Designing a minibinder for a Paenibacillaceae DUF1572 domain-containing protein

Target sequence: MTSTLFTTYQSAVKTRLEEMKRTAEAAIGQLEDSALAWAPEPGSNSITVIVKHMSGNMISRWTEPFTTDGEKPDRNRDAEFIHEELDRAALLDRWEHGWSLFLGQIAALREEQLLTEITIKGRSVTVIEAIEKSLYHNAYHIGQIIYIAKQYRKDQWVSLS

Starting binder, 63 residues: DDDDDDDDDDEIVRSMMAFGEAMLETDDLNDDEKERLREHIEEFRNGNDEAFFEFMRFMDSIF

The predicted pose of the binder on its target:
């Protein structure tokens, strides 16, 4: 039997994640394909880079999180921040892959797992803390995506709110 | 409506800087990372033209 508190929490997390995902997609949807590789300043990261990083992070954290470290030994984080020739469909496939793993873990979550400890970068954290950190991580980088999209569109930007 | 767009930009930047400030209070960063984060936040507060982009690059390196 699952408490109302838990089902409310699970639903709230799912709702927040889906809203964040849609907001980022609406920002990306205002952009032509060439804008996805654009950076607002020399040395800045493009939306392509940020999507690669968010996907790599979500895949790493939420693949087999109860039995493997949340920082996978085969993850190449540095490669996430290097330009890669990706068309829009390939980029969004990576985006969807990361989100499907994270949302899938939220959907499969059981109440007794919230305080279970898992390992990220060799350090013990509770599942609920790991979820909160991933929420923060995604929120921050979605803010980056929106900011970059606005900088590119300037007067052509259509408010998302 | 142009005012709405300007407000959105300011709010995004403020939220991202506030996130950086909040990370100074966690145990997730080592002392060196915290000191570097403080420097980027302070450069932004001092009106450095490139400070926000340097802040974002630093955040990407640790986050």
């Amino acid at each position: 039997m699952t408490s109302t508190l838990f089902t409310t929490y699970q639903s709230a997390v799912k709702t927040r994640l889906e809203e964040m995902k849609r907001t980022a997609e609406a920002a990306i949807g205002q952009l032509e394909d060439s804008a996805l590789a654009w950076a607002p300043e020399p040395g800045s990261n493009s939306i392509t880079v940020i999507v690669k990083h968010m996907s790599g992070n979500m895949i790493s954290r939420w693949t087999e999180p109860f039995t493997t470290d949340g920082e996978k030994p085969d993850r190449n984080r540095d490669a996430e921040f290097i330009h890669e020739e990706l068309d829009r469909a390939a980029l969004l496939d990576r985006w969807e892959h990361g989100w499907s793993l994270f949302l899938g873990q939220i959907a499969a979550l059981r109440e007794e797992q919230l305080l279970t400890e898992i390992t990220i970068k060799g350090r013990s954290v509770t599942v609920i803390e790991a979820i909160e950190k991933s929420l923060y991580h995604n929120a921050y980088h979605i803010g980056q995506i929106i900011y970059i999209a606005k900088q590119y569109r300037k007067d052509q930007w259509v408010s998302l709110s | 409506d142009d005012d709405d767009d300007d407000d959105d930009d300011d709010e995004i930047v403020r939220s991202m800087m506030a996130f950086g400030e909040a990370m100074l209070e966690t145990d997730d960063l080592n002392d060196d990372e915290k000191e570097r984060l403080r420097e980027h936040i302070e450069e932004f507060r001092n009106g450095n033209d490139e400070a926000f982009f340097e802040f974002m690059r630093f955040m990407d390196s640790i986050f």

The site is a largely helical surface of the target, including Y136, H137, Y140, Q144, Y147 and K150, bordered by a loop running from P40 to N45. The binder meets it mainly with its first and third helices and its C-terminus. All structures and binding effects here are computed, not measured. Mutations are always in the binder, and each variant is compared with the parent sequence, the best design up to that point.

Variant 1. What happens with D5N and F19A in helix 1 and D28S in the loop after it? Prediction: computed binding goes down sharply, and no reliable pose emerges. In the parent, binder D5 makes a backbone hydrogen bond to target K150, binder F19 rests against target Y136 and Y140, and binder D28 forms a salt bridge with target K133. Two negative charges and an aromatic ring disappear together, so the loss cannot be assigned to one mutation.

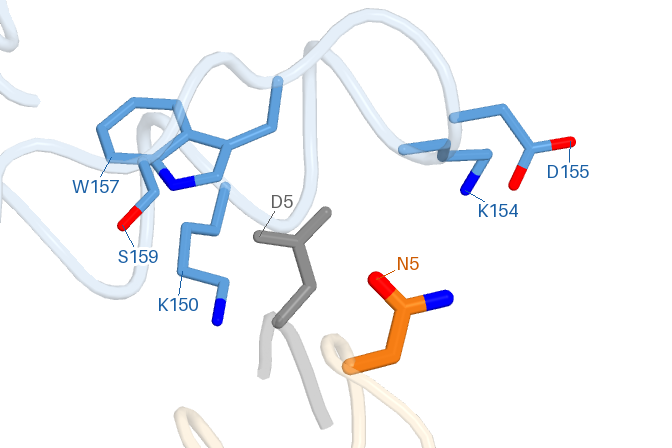
D5N overlaid on the parent's pose near target K150, K154 and W157, with the old side chain gray, the new one orange and target residues blue. Each close-up shows one of several predicted models, with close polar atoms joined by dashes; the discussion ignores those that don't recur across predictions.

Variant 2. How does the binder respond to D27P in that loop, with F53M and F55I in helix 3? Prediction: computed binding goes down steeply, leaving the pose uncertain. Binder F53 had packed against target P40 and E41, while binder D27 and F55 only grazed target R123 and Y140, respectively. Losing the rings or constraining the loop with proline could each be responsible.

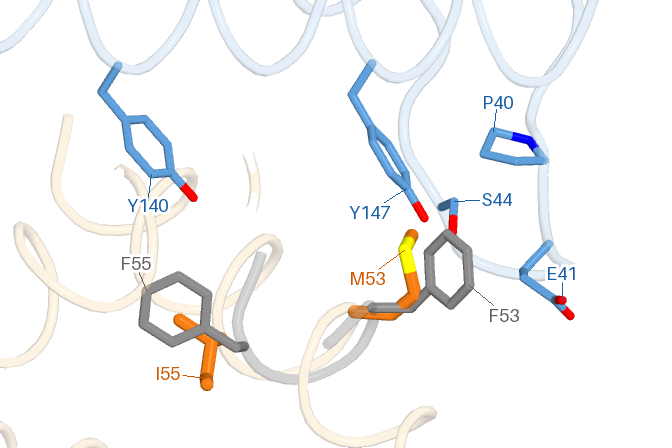
F53M and F55I overlaid on the parent's pose, with target P40, E41, Y140 and Y147.

Variant 3. What does M56W in helix 3 do? Prediction: computed binding goes down a long way, with no dependable placement of the binder. The parent's methionine lies against target Y147. Tryptophan is also hydrophobic, but its broad, rigid rings probably cannot fit where a flexible chain does.

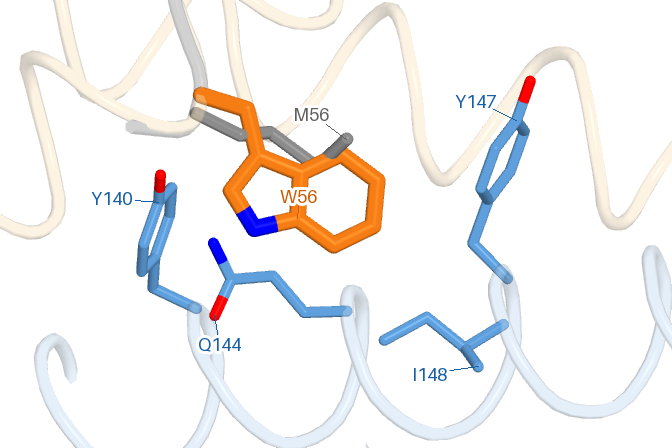
M56W with target Y140, Q144, Y147 and I148.

Variant 4. What follows from M23L in helix 1? Prediction: computed binding stays about level. Neither methionine nor leucine touches the target consistently here, which may be why one hydrophobic side chain serves as well as the other. The parent sequence is retained.

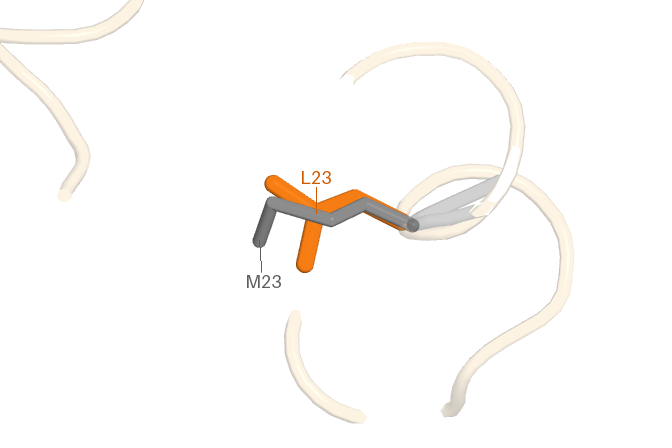
M23L, with no target residue close enough to be drawn.

Variant 5. What if M23L comes with D8E in helix 1 and D27N in the loop? Prediction: computed binding goes up. Binder D8 only brushed target K150, whereas the longer E8 reaches it for a salt bridge. Binder L23 now packs against target Y136 and makes a backbone hydrogen bond to it, and binder N27 gains a backbone hydrogen bond to target R123. Since M23L alone was neutral, the gain probably needs at least one of the other mutations. All three enter the parent sequence.

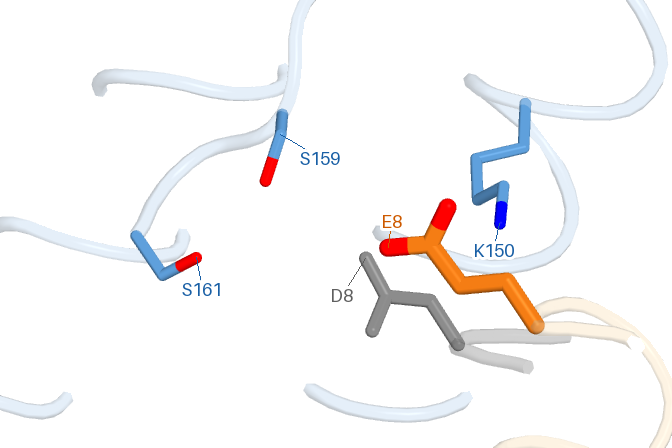
D8E with target K150, S159 and S161.

Variant 6. What is the effect of F63H at the C-terminus? Prediction: computed binding goes down heavily, and the pose is no longer trustworthy. Binder F63 had packed among target Y136, H137 and Y140, with backbone hydrogen bonds to target H53 and H137. Histidine keeps a ring but is more polar, suggesting that this spot needs a hydrophobic group.

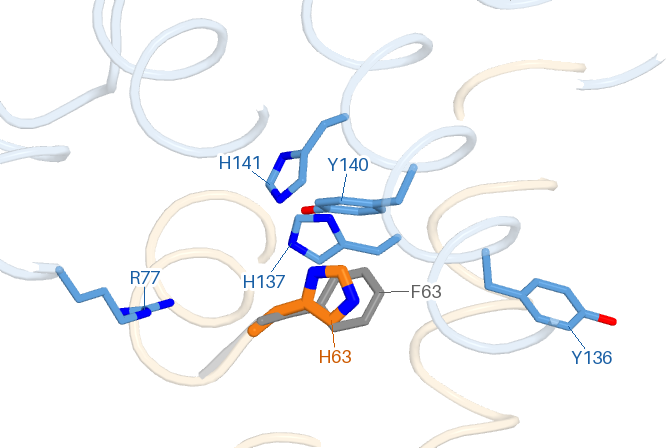
F63H with target R77, Y136, H137, Y140 and H141.

Variant 7. How does D60Q in helix 3 fare? Prediction: a large change, with computed binding going down and no credible pose. Binder D60 hydrogen-bonds to target N45 and Q144, makes a backbone hydrogen bond to target R77 and packs against target F81. Glutamine is longer and uncharged, so it likely cannot reproduce this close polar fit.

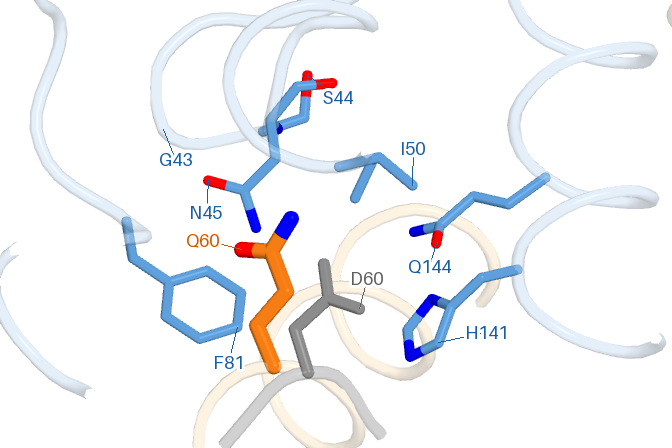
D60Q overlaid on the parent's pose, with target N45, F81, H141 and Q144.

Variant 8. What comes of A22F in helix 1, with R57K and S61F in helix 3? Prediction: computed binding goes down markedly, without a well-defined complex. Binder A22 had packed against target Y136 and binder R57 against target G43, while binder S61 just skimmed target R77. Replacing small residues with phenylalanines may crowd the interface, though the lysine could also contribute.

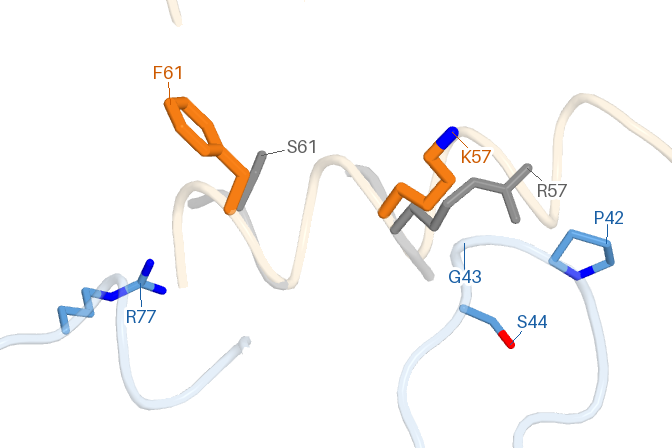
R57K and S61F with target P42, G43, S44 and R77.

Variant 9. What does F19A in helix 1 do on its own? Prediction: computed binding goes up. Binder F19 had packed against target Y136, A139 and Y140, with a backbone hydrogen bond to Y136, and alanine keeps only the Y140 contact. Farther along the helix, binder E8 gains hydrogen bonds to target W157 and the backbone of target L160. The smaller side chain may let the helix settle differently. This casts suspicion on the other mutations in variant 1, although that parent was different. F19A is carried forward.

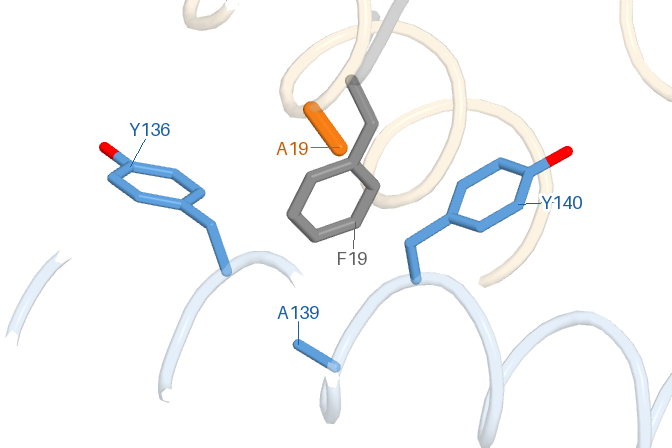
F19A with target Y136, A139 and Y140.

Variant 10. What happens with F53K in helix 3? Prediction: computed binding is essentially unchanged. Binder F53 had packed against target E41 and Y147. Lysine keeps the E41 contact and adds a salt bridge to it, but gives up Y147, and binder R57 loses a hydrogen bond to the backbone of target P42. Gains and losses appear to cancel, and F53 stays.

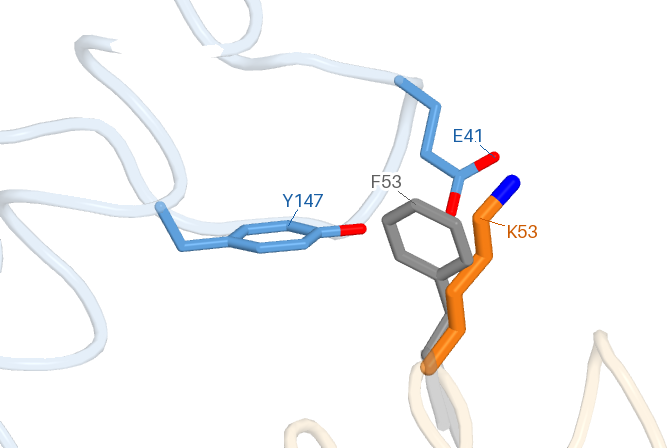
F53K with target E41 and Y147.

Variant 11. How do D9Y in helix 1, F52Y in helix 3 and the terminal F63N act together? Prediction: computed binding goes down severely, and the binder cannot be placed with confidence. In the parent, binder D9 forms a salt bridge with target K150, binder F52 lies against target Y147, and binder F63 sits among target Y136, H137 and Y140. A polar residue at position 63 echoes variant 6, but the lost charge or the added hydroxyl at position 52 may matter too.

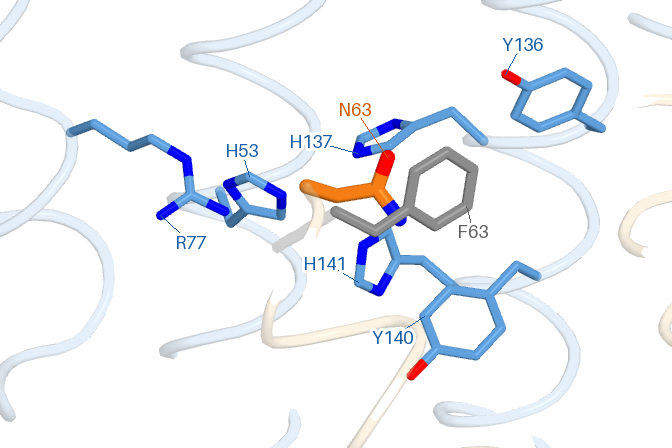
F63N with target H53, R77, Y136, H137 and Y140.

Variant 12. What results from D4R and A19I in helix 1, N27S in the loop and M56E in helix 3? Prediction: computed binding goes down. Binder E56 hydrogen-bonds to target Q144 in place of methionine's packing on target Y147, and binder F53 also loses Y147. Binder I19 touches target A139 as well as Y140, and binder D5, D9 and I12 gain packing, but binder E8 loses its bond to the backbone of target L160. Position 4 stays clear of the target, and position 27 keeps its backbone bond to target R123. A charge beside Y147 and renewed bulk at position 19 are both plausible causes.

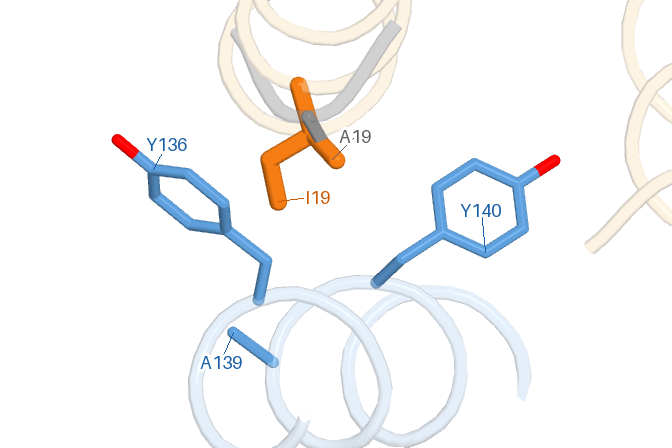
A19I with target Y136, A139 and Y140.

Variant 13. What is the result of F55L in helix 3? Prediction: computed binding goes down drastically, and the pose becomes doubtful. Binder F55 packs against target Y140 in this parent. Leucine is hydrophobic too, so the ring's size or flat shape seems to count, either against the tyrosine or in supporting the binder's fold.

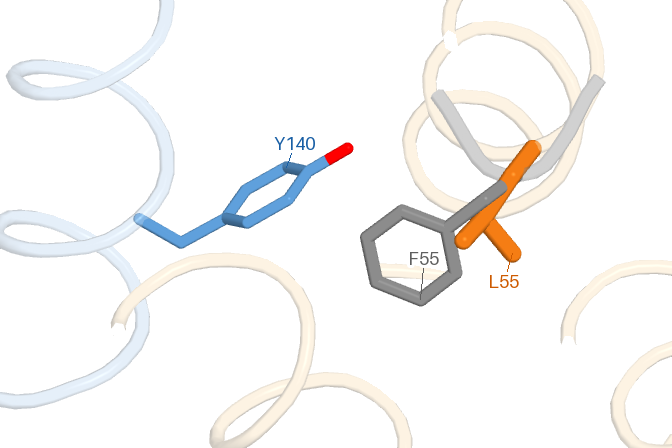
F55L with target Y140.

Variant 14. What does D32K in helix 2 do? Prediction: computed binding holds about steady. Neither residue makes a lasting contact with the target, which probably explains why the charge can be reversed. Binder D5 loses its backbone hydrogen bond to target K150 at no evident cost. The parent sequence stands.

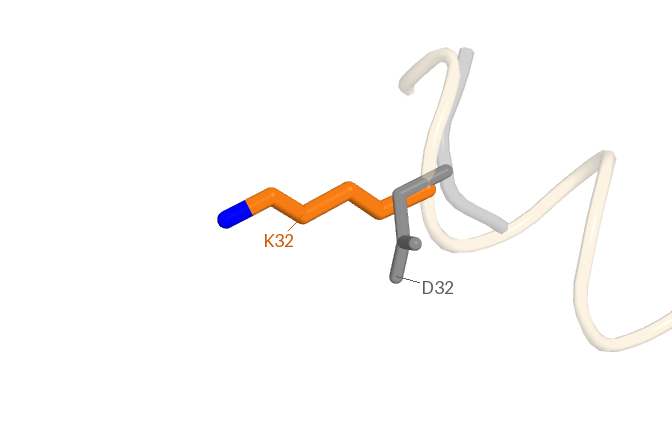
D32K, with no target residue near enough to be drawn.

Variant 15. What about M16T in helix 1, with F55H and M59Q in helix 3? Prediction: computed binding goes down greatly, with no convincing pose. All three original residues pack against target Y140, and binder M16 also covers target G143 and Q144. More polar replacements likely disrupt this hydrophobic cluster, although their separate effects are unknown.

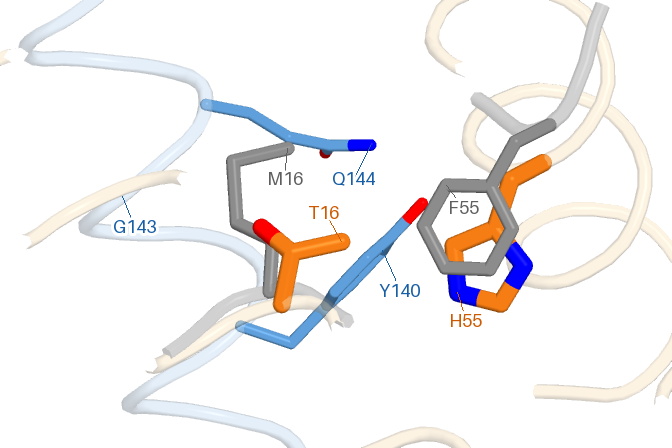
M16T and F55H with target Y140, G143 and Q144.

Variant 16. What follows from D9M and E25Q in helix 1, N46A in helix 2 and the terminal F63L? Prediction: computed binding goes up. At binder position 9, a salt bridge to target K150 gives way to packing against target Y147, K150 and Q151. Binder L63 keeps the packing on target H137 and Y140 but not Y136, and its backbone bonds to target R77 instead of H53 and H137. Positions 25 and 46 remain off the interface. Broader hydrophobic contact at position 9 may help, but no mutation is isolated. All four join the parent sequence.

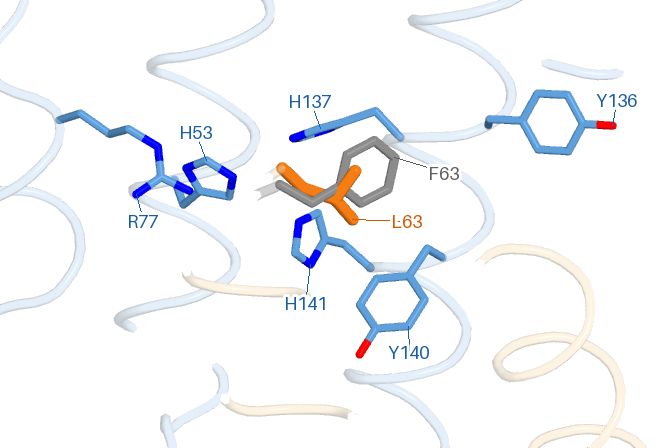
F63L with target H53, R77, Y136, H137 and Y140.

Variant 17. How does the binder respond to S15M in helix 1, with F53K and F58L in helix 3? Prediction: computed binding shows no clear change. Binder M15 gains packing on target A139, and binder K53 forms a salt bridge with target E41 while giving up P40 and Y147. Position 58 makes no consistent target contact either way. Binder M9, V13 and D28 lose packing on target Q151, Y147 and K133, respectively, perhaps offsetting the gains. The parent sequence is kept.

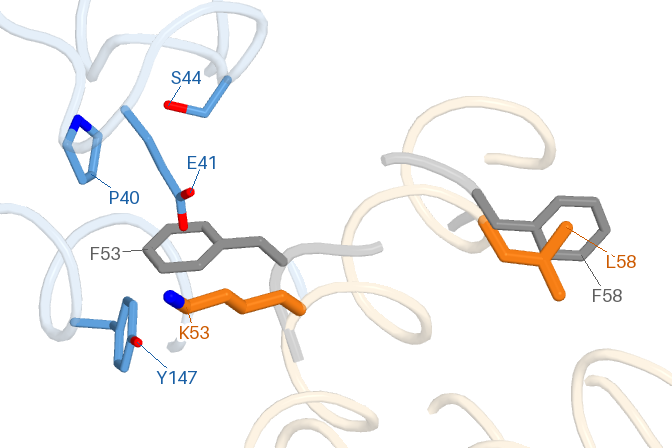
F53K and F58L with target P40, E41, S44 and Y147.

The best design overall is variant 16, which carries D8E, D9M, F19A, M23L, E25Q, D27N, N46A and F63L. Its computed binding is far above that of the starting binder, and its interface is modelled with confidence.

Final sequence: DDDDDDDEMDEIVRSMMAAGEALLQTNDLNDDEKERLREHIEEFRAGNDEAFFEFMRFMDSIL

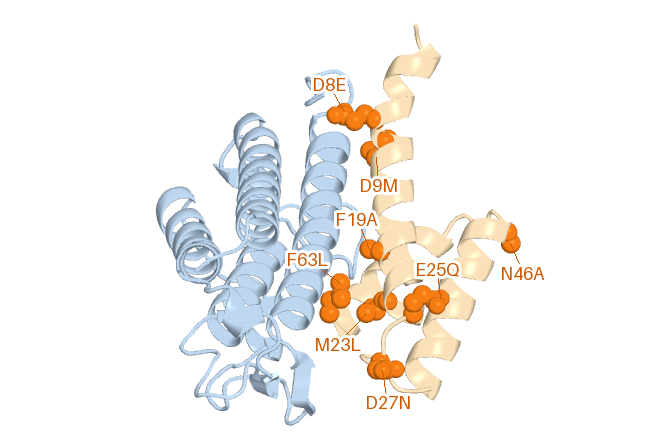
The final complex, with the target pale blue, the binder pale orange and side chains that differ from the start as orange spheres.

What does this target want from a binder? The predictions favor hydrophobic cover for its Y140 and Y147. Binder M16, A19, F55, M59 and L63 surround target Y140, while binder M9, V13, F52, F53 and M56 meet target Y147. Shape matters within these patches: alanine is favored over phenylalanine at position 19, phenylalanine over leucine at 55, and methionine over tryptophan at 56. Position 63 accommodates phenylalanine or leucine, and position 53 also tolerates lysine, which pairs with target E41.

Around this hydrophobic center, the predictions favor well-placed acidic groups. Binder D60 links target N45 and Q144, binder E8 reaches target K150, W157 and S159, and binder D28 pairs with target K133. Of these, only position 60 is tested by a single mutation. Binder E50 lies near the like-charged target E41, a possible repulsion that remains untested.

The predictions argue against glutamine at position 60, polar residues at 63, and extra bulk at 19 or 56. Less certainly, because the mutations come in groups, they also discourage a charge at 56, large rings at 22 and 61, and polar replacements in the cluster around target Y140.